Designing a minibinder against an OB domain-containing protein

Target sequence, OB domain-containing protein: MKIREIKRGMSGISVEGKIVEKSETRRVRTRYGLRSVADVTIQDDTGSIKLSLWEEKIDSVSIGDRVKVSDAYVTEFRNELQLNIPRSGNLEITEENILEL

Starting binder sequence: GQEEIERENEATAQYFRYSFIELLFEGLEDRDNPAALKREAAEFFREMAEAARETGNRELLTIAREFHRNLSDNFPVDFDDIYRDFLRRAQ

Modelled complex:
Amino acid sequence: MKIREIKRGMSGISVEGKIVEKSETRRVRTRYGLRSVADVTIQDDTGSIKLSLWEEKIDSVSIGDRVKVSDAYVTEFRNELQLNIPRSGNLEITEENILEL
Amino acid sequence: GQEEIERENEATAQYFRYSFIELLFEGLEDRDNPAALKREAAEFFREMAEAARETGNRELLTIAREFHRNLSDNFPVDFDDIYRDFLRRAQ
Repeated sequence: MKIREIKRGMSGISVEGKIVEKSETRRVRTRYGLRSVADVTIQDDTGSIKLSLWEEKIDSVSIGDRVKVSDAYVTEFRNELQLNIPRSGNLEITEENILEL
Repeated sequence: GQEEIERENEATAQYFRYSFIELLFEGLEDRDNPAALKREAAEFFREMAEAARETGNRELLTIAREFHRNLSDNFPVDFDDIYRDFLRRAQ
């Protein structure tokens, strides 16, 4: 689906876009242990959205990669929508490092 | 100092935010057991209310509202009673 079509409360969605921003990796404590988290912004021709990456997924992507997330769900924090990838979901690189930008 | 307090408040906010994302994660993986999800969410709201009362971190009230909204958006279970209990305990 296109990024503009993403709404609060959606789950089980597939989204494709180019990584245009990637945050520093943060170490956060959760109820379930210490986690590494970083955020990327993915963009398509309709808009952009934040995608939260956890643990090994962080280093699997770079700015410029085109990625597809599957079985993602949407949360909203501080009036910002974000995509999340549950354990059943998937992140795959469909095109690596597009320097044409 | 004030800068240290802000860091501790942000760390606490991140703790609850990311813990909640993992809770949603587990709930979405086992949609057939909404009662278990609600019990875990209730424990979470109680923990967060205690933190808000003990530290005075008012950001946790905003986060609790967002948790309640995200739960209600993603699951057909009524979470209103545990959210109202949070609001009462966090005062």

All structures and binding outcomes described here are computed predictions rather than measurements.

1. The starting design is our baseline until a variant improves on it. Binder Y18 hydrogen-bonds to target R26 and rests against V28, V37 and W54, while binder F67 has no steady target contact. Do Y18D and F67Y together affect binding? Prediction: They seem to, and modelled binding weakens greatly. The variant cannot be placed confidently on the target. Swapping a ring for a charge beside nonpolar residues is a plausible cause, though F67Y may contribute.

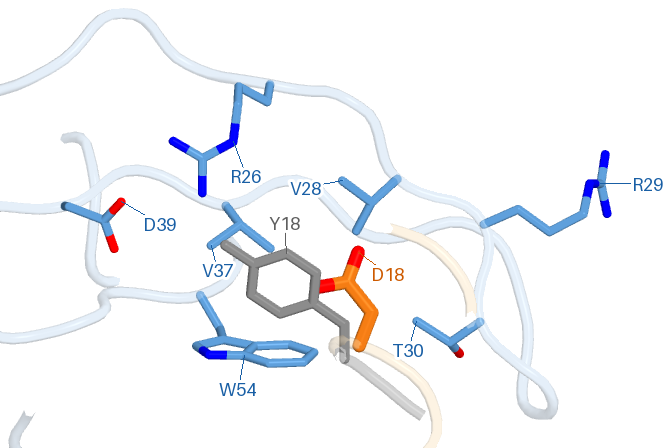
Y18D overlaid on the baseline pose near target R26, V28, V37 and W54, with the old side chain gray, the new one orange and target residues blue. Here and below, any dashes link polar atoms that lie close in one sampled model; only those that persist from model to model count as bonds in the text.

2. Binder S19 touches target R31 and hydrogen-bonds to its backbone, next to the binder's Y18 ring on target W54. What is the impact of Y18L with S19E? Prediction: Computed binding strength drops sharply. No reliable pose emerges. Leucine may be a poor stand-in for a flat ring, but the two effects cannot be separated.

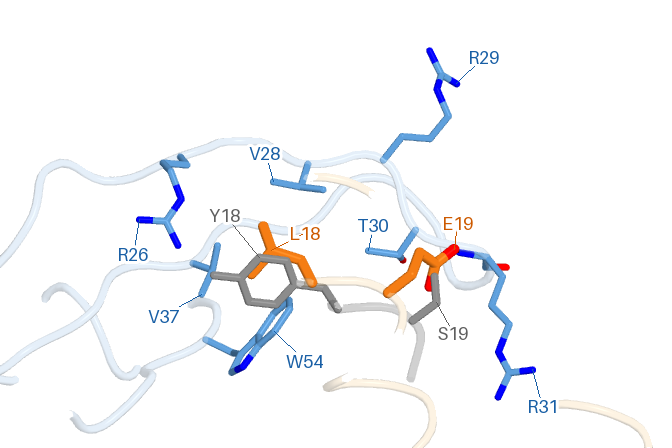
Y18L and S19E near target V28, R31, V37 and W54.

3. Binder A13 has no consistent partner, and S19 meets target R31. Is the A13W, S19Y variant a better binder than the baseline? Prediction: No, they are expected to be on par. W13 reaches target F77 and R78, while Y19 stays against target R31 without the backbone hydrogen bond. Hydrogen bonds to target R26 and T30 also disappear, so gains and losses may cancel.

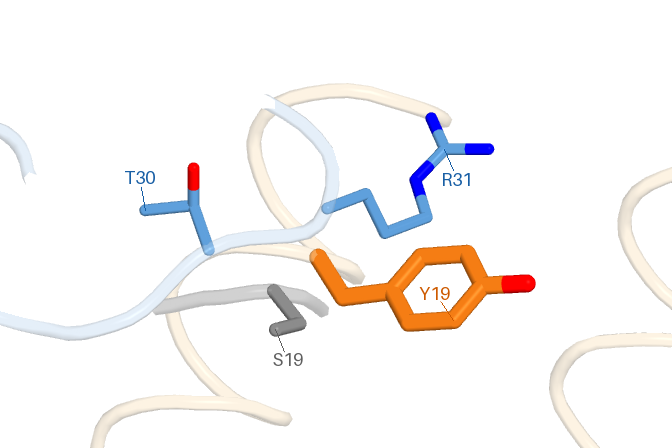
S19Y beside target T30 and R31.

4. Y18N changes only the binder tyrosine that meets target R26, V28, V37 and W54. True or false: this substitution favors binding. Prediction: False; it is predicted to disfavor binding strongly. The bound arrangement becomes uncertain. Here the loss belongs to position 18 alone, probably because a small polar amide cannot cover that nonpolar patch.

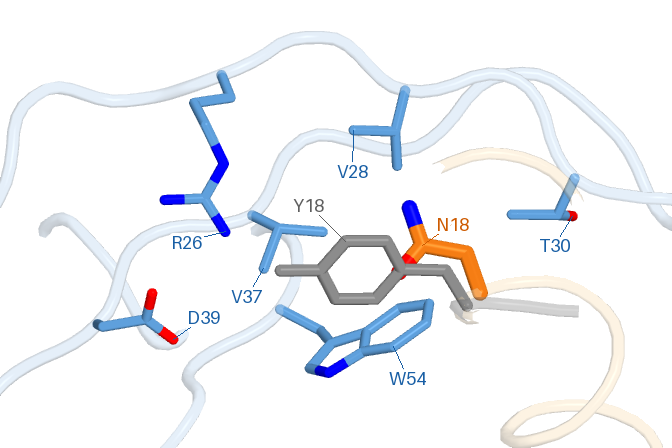
Y18N overlaid on the baseline pose near target R26, V28, V37 and W54.

5. Binder I21 lies against target W54 and F77, and its backbone hydrogen-bonds to target Y73. Binder F44 grazes target R31. Would I21H with F44L be a step backward? Prediction: No, modelled binding stands still. H21 retains only the contact with target W54, and L44 settles against target R31, perhaps compensating.

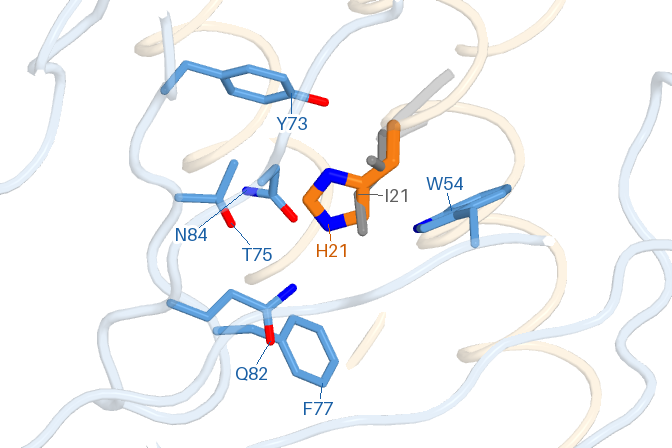
I21H among target W54, Y73, T75 and F77.

6. Binder E10 forms a salt bridge with target R78, and binder L23 brushes target Y32. Do E10W and L23M bring stronger binding? Prediction: No, computed binding matches the baseline. W10 finds no lasting partner and M23 remains peripheral, suggesting that this salt bridge is dispensable.

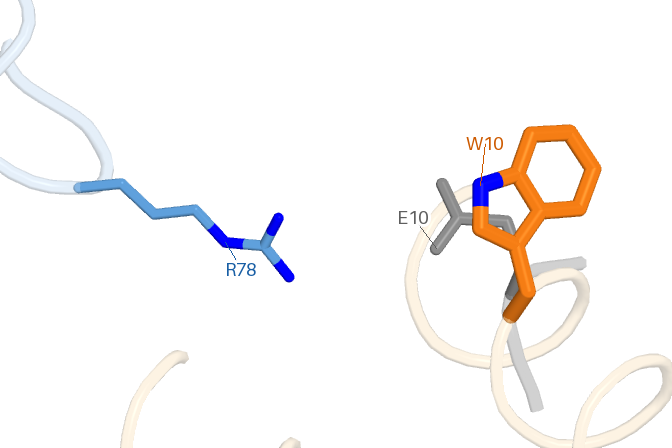
E10W near target R78.

7. On the binder's second helix, E43 pairs with the positive charge of target R31. Does E43Y affect binding? Prediction: It does not appear to. Y43 only skims that arginine, while binder F44 gains contact with target Y32. Binder E47, which also pairs with target R31 in the baseline, may make E43 redundant.

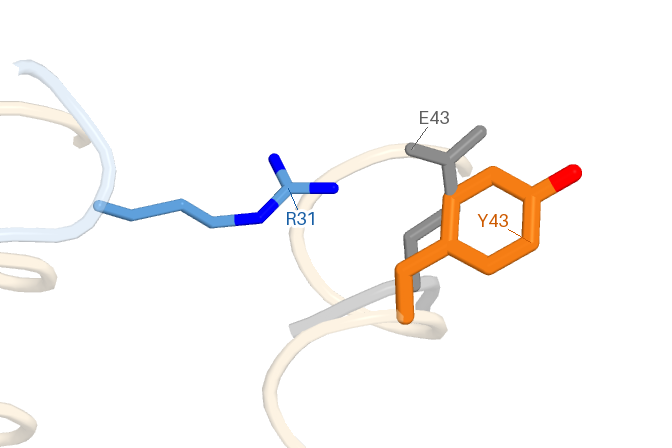
E43Y near target R31.

8. On the binder's third helix, N74 sits against target G9. What does N74L do to binding strength? Prediction: Modelled binding strength increases. L74 keeps the contact with target G9 and adds target Y73, whose aromatic ring probably suits a nonpolar neighbor better than an amide. N74L is carried into the baseline.

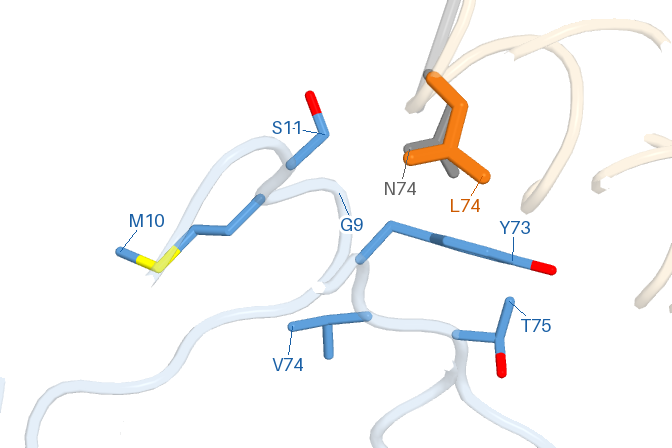
N74L near target G9, M10 and Y73.

9. Binder Y18 covers target V28, V37 and W54 and bonds to R26. Binder N70 touches target T75 and hydrogen-bonds to the E76 backbone. Is the Y18Q, N70H variant the better binder? Prediction: No, it is expected to be far poorer. Q18 loses target R26 and V37, whereas H70 keeps the backbone bond and touches target T75, E76 and F77. Given Y18N, the missing ring is the likelier cause.

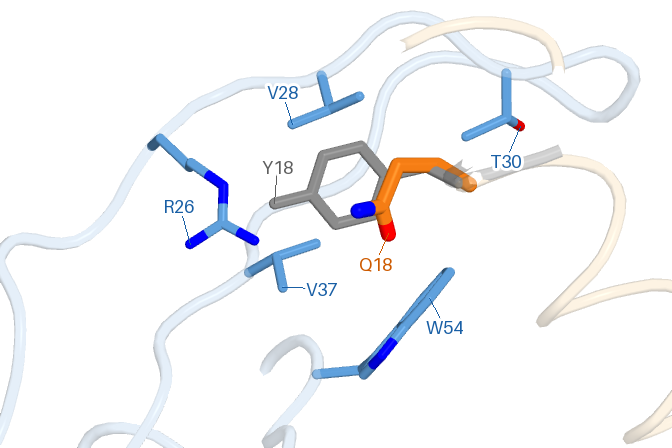
Y18Q near target R26, V28, V37 and W54.

10. Binder F44 now leans on target R31. True or false: F44V favors binding. Prediction: False; computed binding is unaffected. V44 still touches that arginine, so the contact apparently needs no aromatic ring.

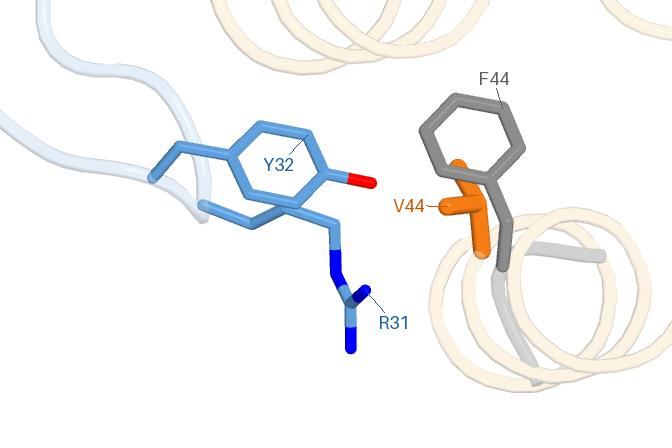
F44V beside target R31 and Y32.

11. Binder Y15 lies along target R29, T30 and R31, while binder Y18 bonds to target R26 beside the nonpolar patch. Would Y15F with Y18F be a step backward? Prediction: No, modelled binding holds steady. Both rings keep their packing, although the hydrogen bond to target R26 is gone. The rings seem to matter more than their hydroxyl groups.

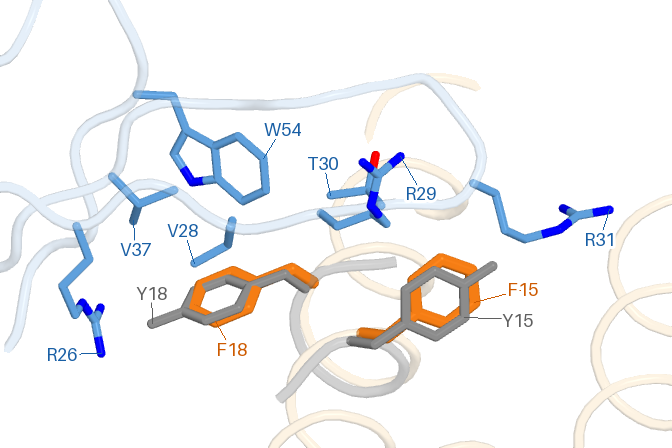
Y15F and Y18F with target R26, V28, R29, T30, R31 and W54.

12. Binder E22 forms a salt bridge with target R35, hydrogen-bonds to T30 and touches Y32 and W54. Binder L24 meets target Y73. Do E22L and L24I bring stronger binding? Prediction: Yes, stronger binding is expected. L22 nestles against target T30, Y32 and W54, and I24 stays on target Y73. The aromatic surroundings may suit leucine better than a charge, though neither substitution is tested alone. Both join the baseline.

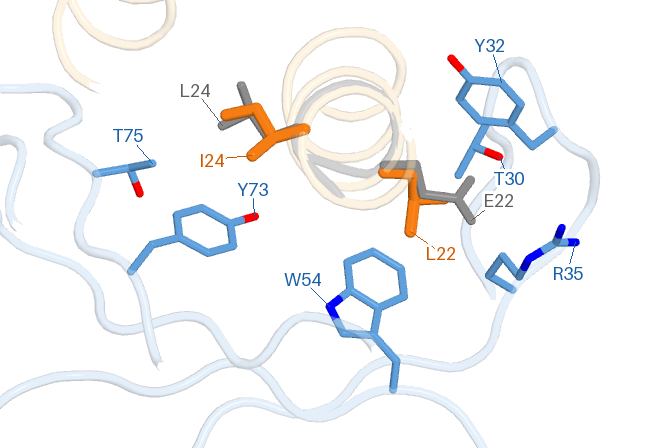
E22L and L24I with target T30, Y32, R35, W54 and Y73.

13. Binder Y15 still spans target R29, T30 and R31. Does Y15M affect binding? Prediction: It seems to, and computed binding weakens. M15 reaches target R29 and T30 but misses R31, suggesting that a flexible chain covers this stretch less well than a broad ring.

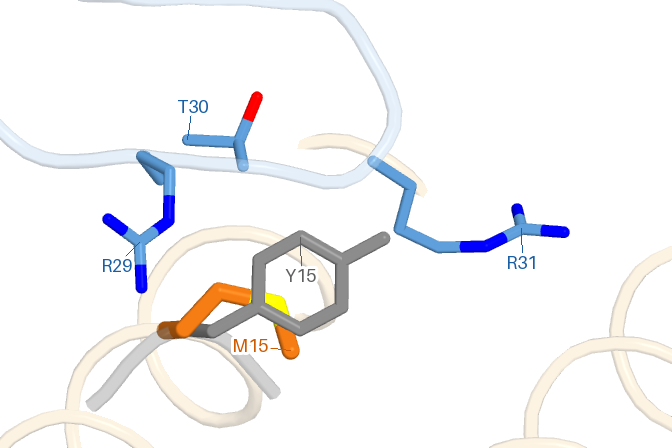
Y15M beside target R29, T30 and R31.

14. Binder Y15 runs along target R29 to R31, and binder F44 also touches target R31. What is the impact of Y15S with F44Y? Prediction: Modelled binding strength falls steeply. S15 makes only a hydrogen bond to the target R29 backbone, while Y44 keeps the arginine contact. Lost packing at position 15 is the likely reason, consistent with Y15M.

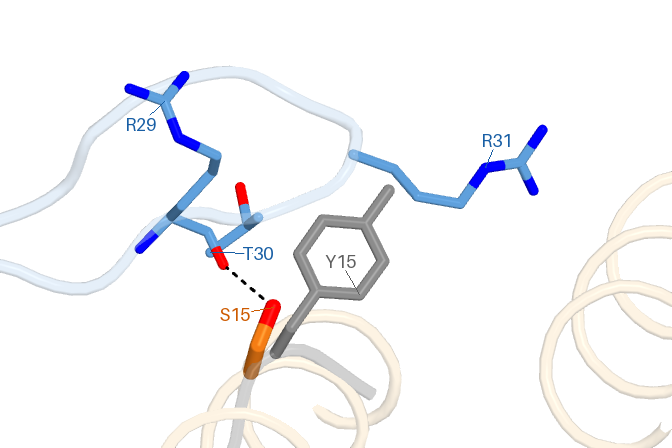
Y15S beside target R29, T30 and R31.

15. Binder F44 contacts target R31, while binder N70 touches target T75 and bonds to the E76 backbone. Is the F44W, N70L variant a better binder? Prediction: No, it is expected to be poorer. Both positions keep their packing partners, but leucine's side chain cannot make the hydrogen bond. That may be the cost, as may a lost salt bridge between binder E40 and target R31.

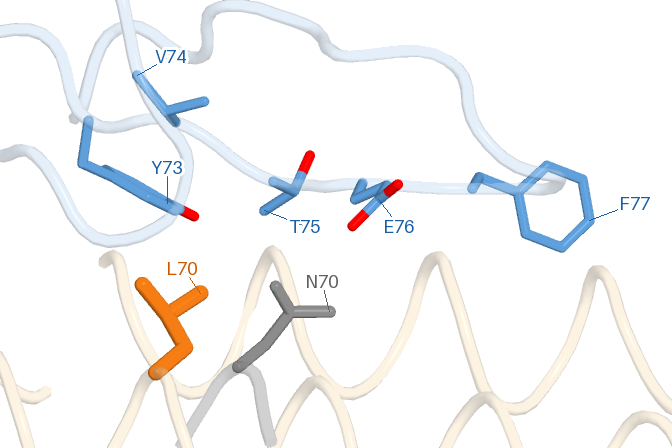
N70L near target V74, T75, E76 and F77.

16. Binder F25 sits among target W54, Y73, I85 and P86. Binder E66 touches target F77 and hydrogen-bonds to the R78 backbone. True or false: F25L with E66W favors binding. Prediction: False; the pair is predicted to disfavor it. L25 retains only target Y73 and P86, and W66 lies against target F77 and R78 without the hydrogen bond. Either loss could matter.

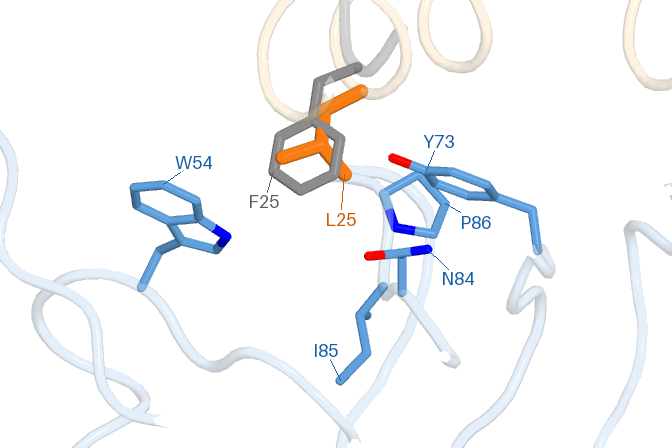
F25L among target W54, Y73, I85 and P86.

17. Now take F25L alone, replacing the binder ring that meets target W54, Y73, I85 and P86. Would it be a step backward? Prediction: Yes, computed binding worsens. L25 again misses target W54 and I85, and binder I21 also loses target W54. Leucine probably fills this space less well, and the loss does not require E66W.

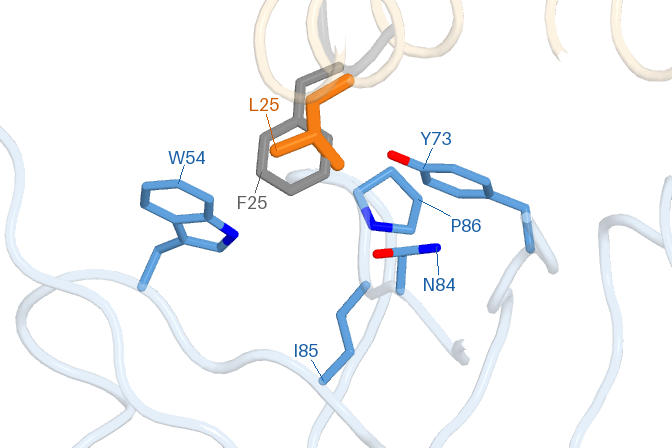
F25L as a single substitution near target W54, Y73, I85 and P86.

18. Binder A13 makes no regular contact with the target. Does A13L bring stronger binding? Prediction: Yes, modelled binding strengthens. L13 only grazes target F77 and R78, which hardly explains the gain. A subtle repositioning may help: binder F20 gains target T75, binder I63 gains target R78, and binder F25 trades target Y73 and I85 for R87. A13L enters the baseline.

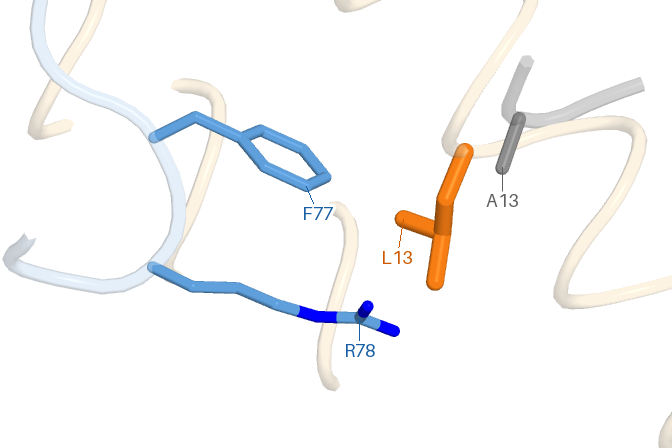
A13L near target F77 and R78.

19. Binder F25 now rests on target P86 and R87. Does F25D affect binding? Prediction: It does not appear to. D25 hydrogen-bonds to target Y73, and binder I21 and L74 regain target W54 and Y73, respectively. These gains may offset the missing ring, or the ring may matter less in this baseline than in the one used for F25L.

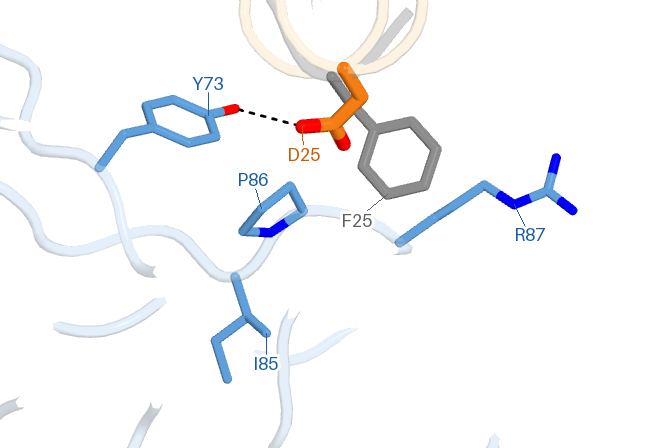
F25D near target Y73, I85, P86 and R87.

The best design overall is variant 18, which carries A13L, E22L, L24I and N74L. It is predicted to bind far better than the start, and its interface is modelled with confidence.

Final binder sequence: GQEEIERENEATLQYFRYSFILLIFEGLEDRDNPAALKREAAEFFREMAEAARETGNRELLTIAREFHRNLSDLFPVDFDDIYRDFLRRAQ

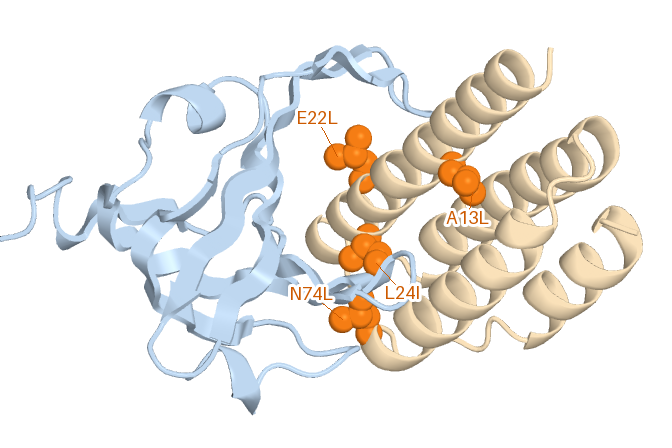
The final complex, with the target pale blue, the binder pale orange and the side chains of A13L, E22L, L24I and N74L as orange spheres.

The predictions favor, above all, aromatic rings at binder positions 15 and 18, the first along target R29 to R31 and the second over target V28, V37 and W54. Tyrosine and phenylalanine both serve, and every variant lacking either ring fares worse. They also favor leucine at binder position 74 near target G9, leucine at 13 near target F77 and R78, and the combination of L22 against target Y32 and W54 with I24 against target Y73.

Besides losing either ring, the changes to avoid are leucine at binder position 25, although aspartate is tolerated there in a later baseline, and, more tentatively, removing the hydrogen bond from binder position 70 to the target E76 backbone. Binder position 44 accepts smaller nonpolar side chains, and the salt bridges from binder E10 and E43 can each be given up with little change in predicted binding.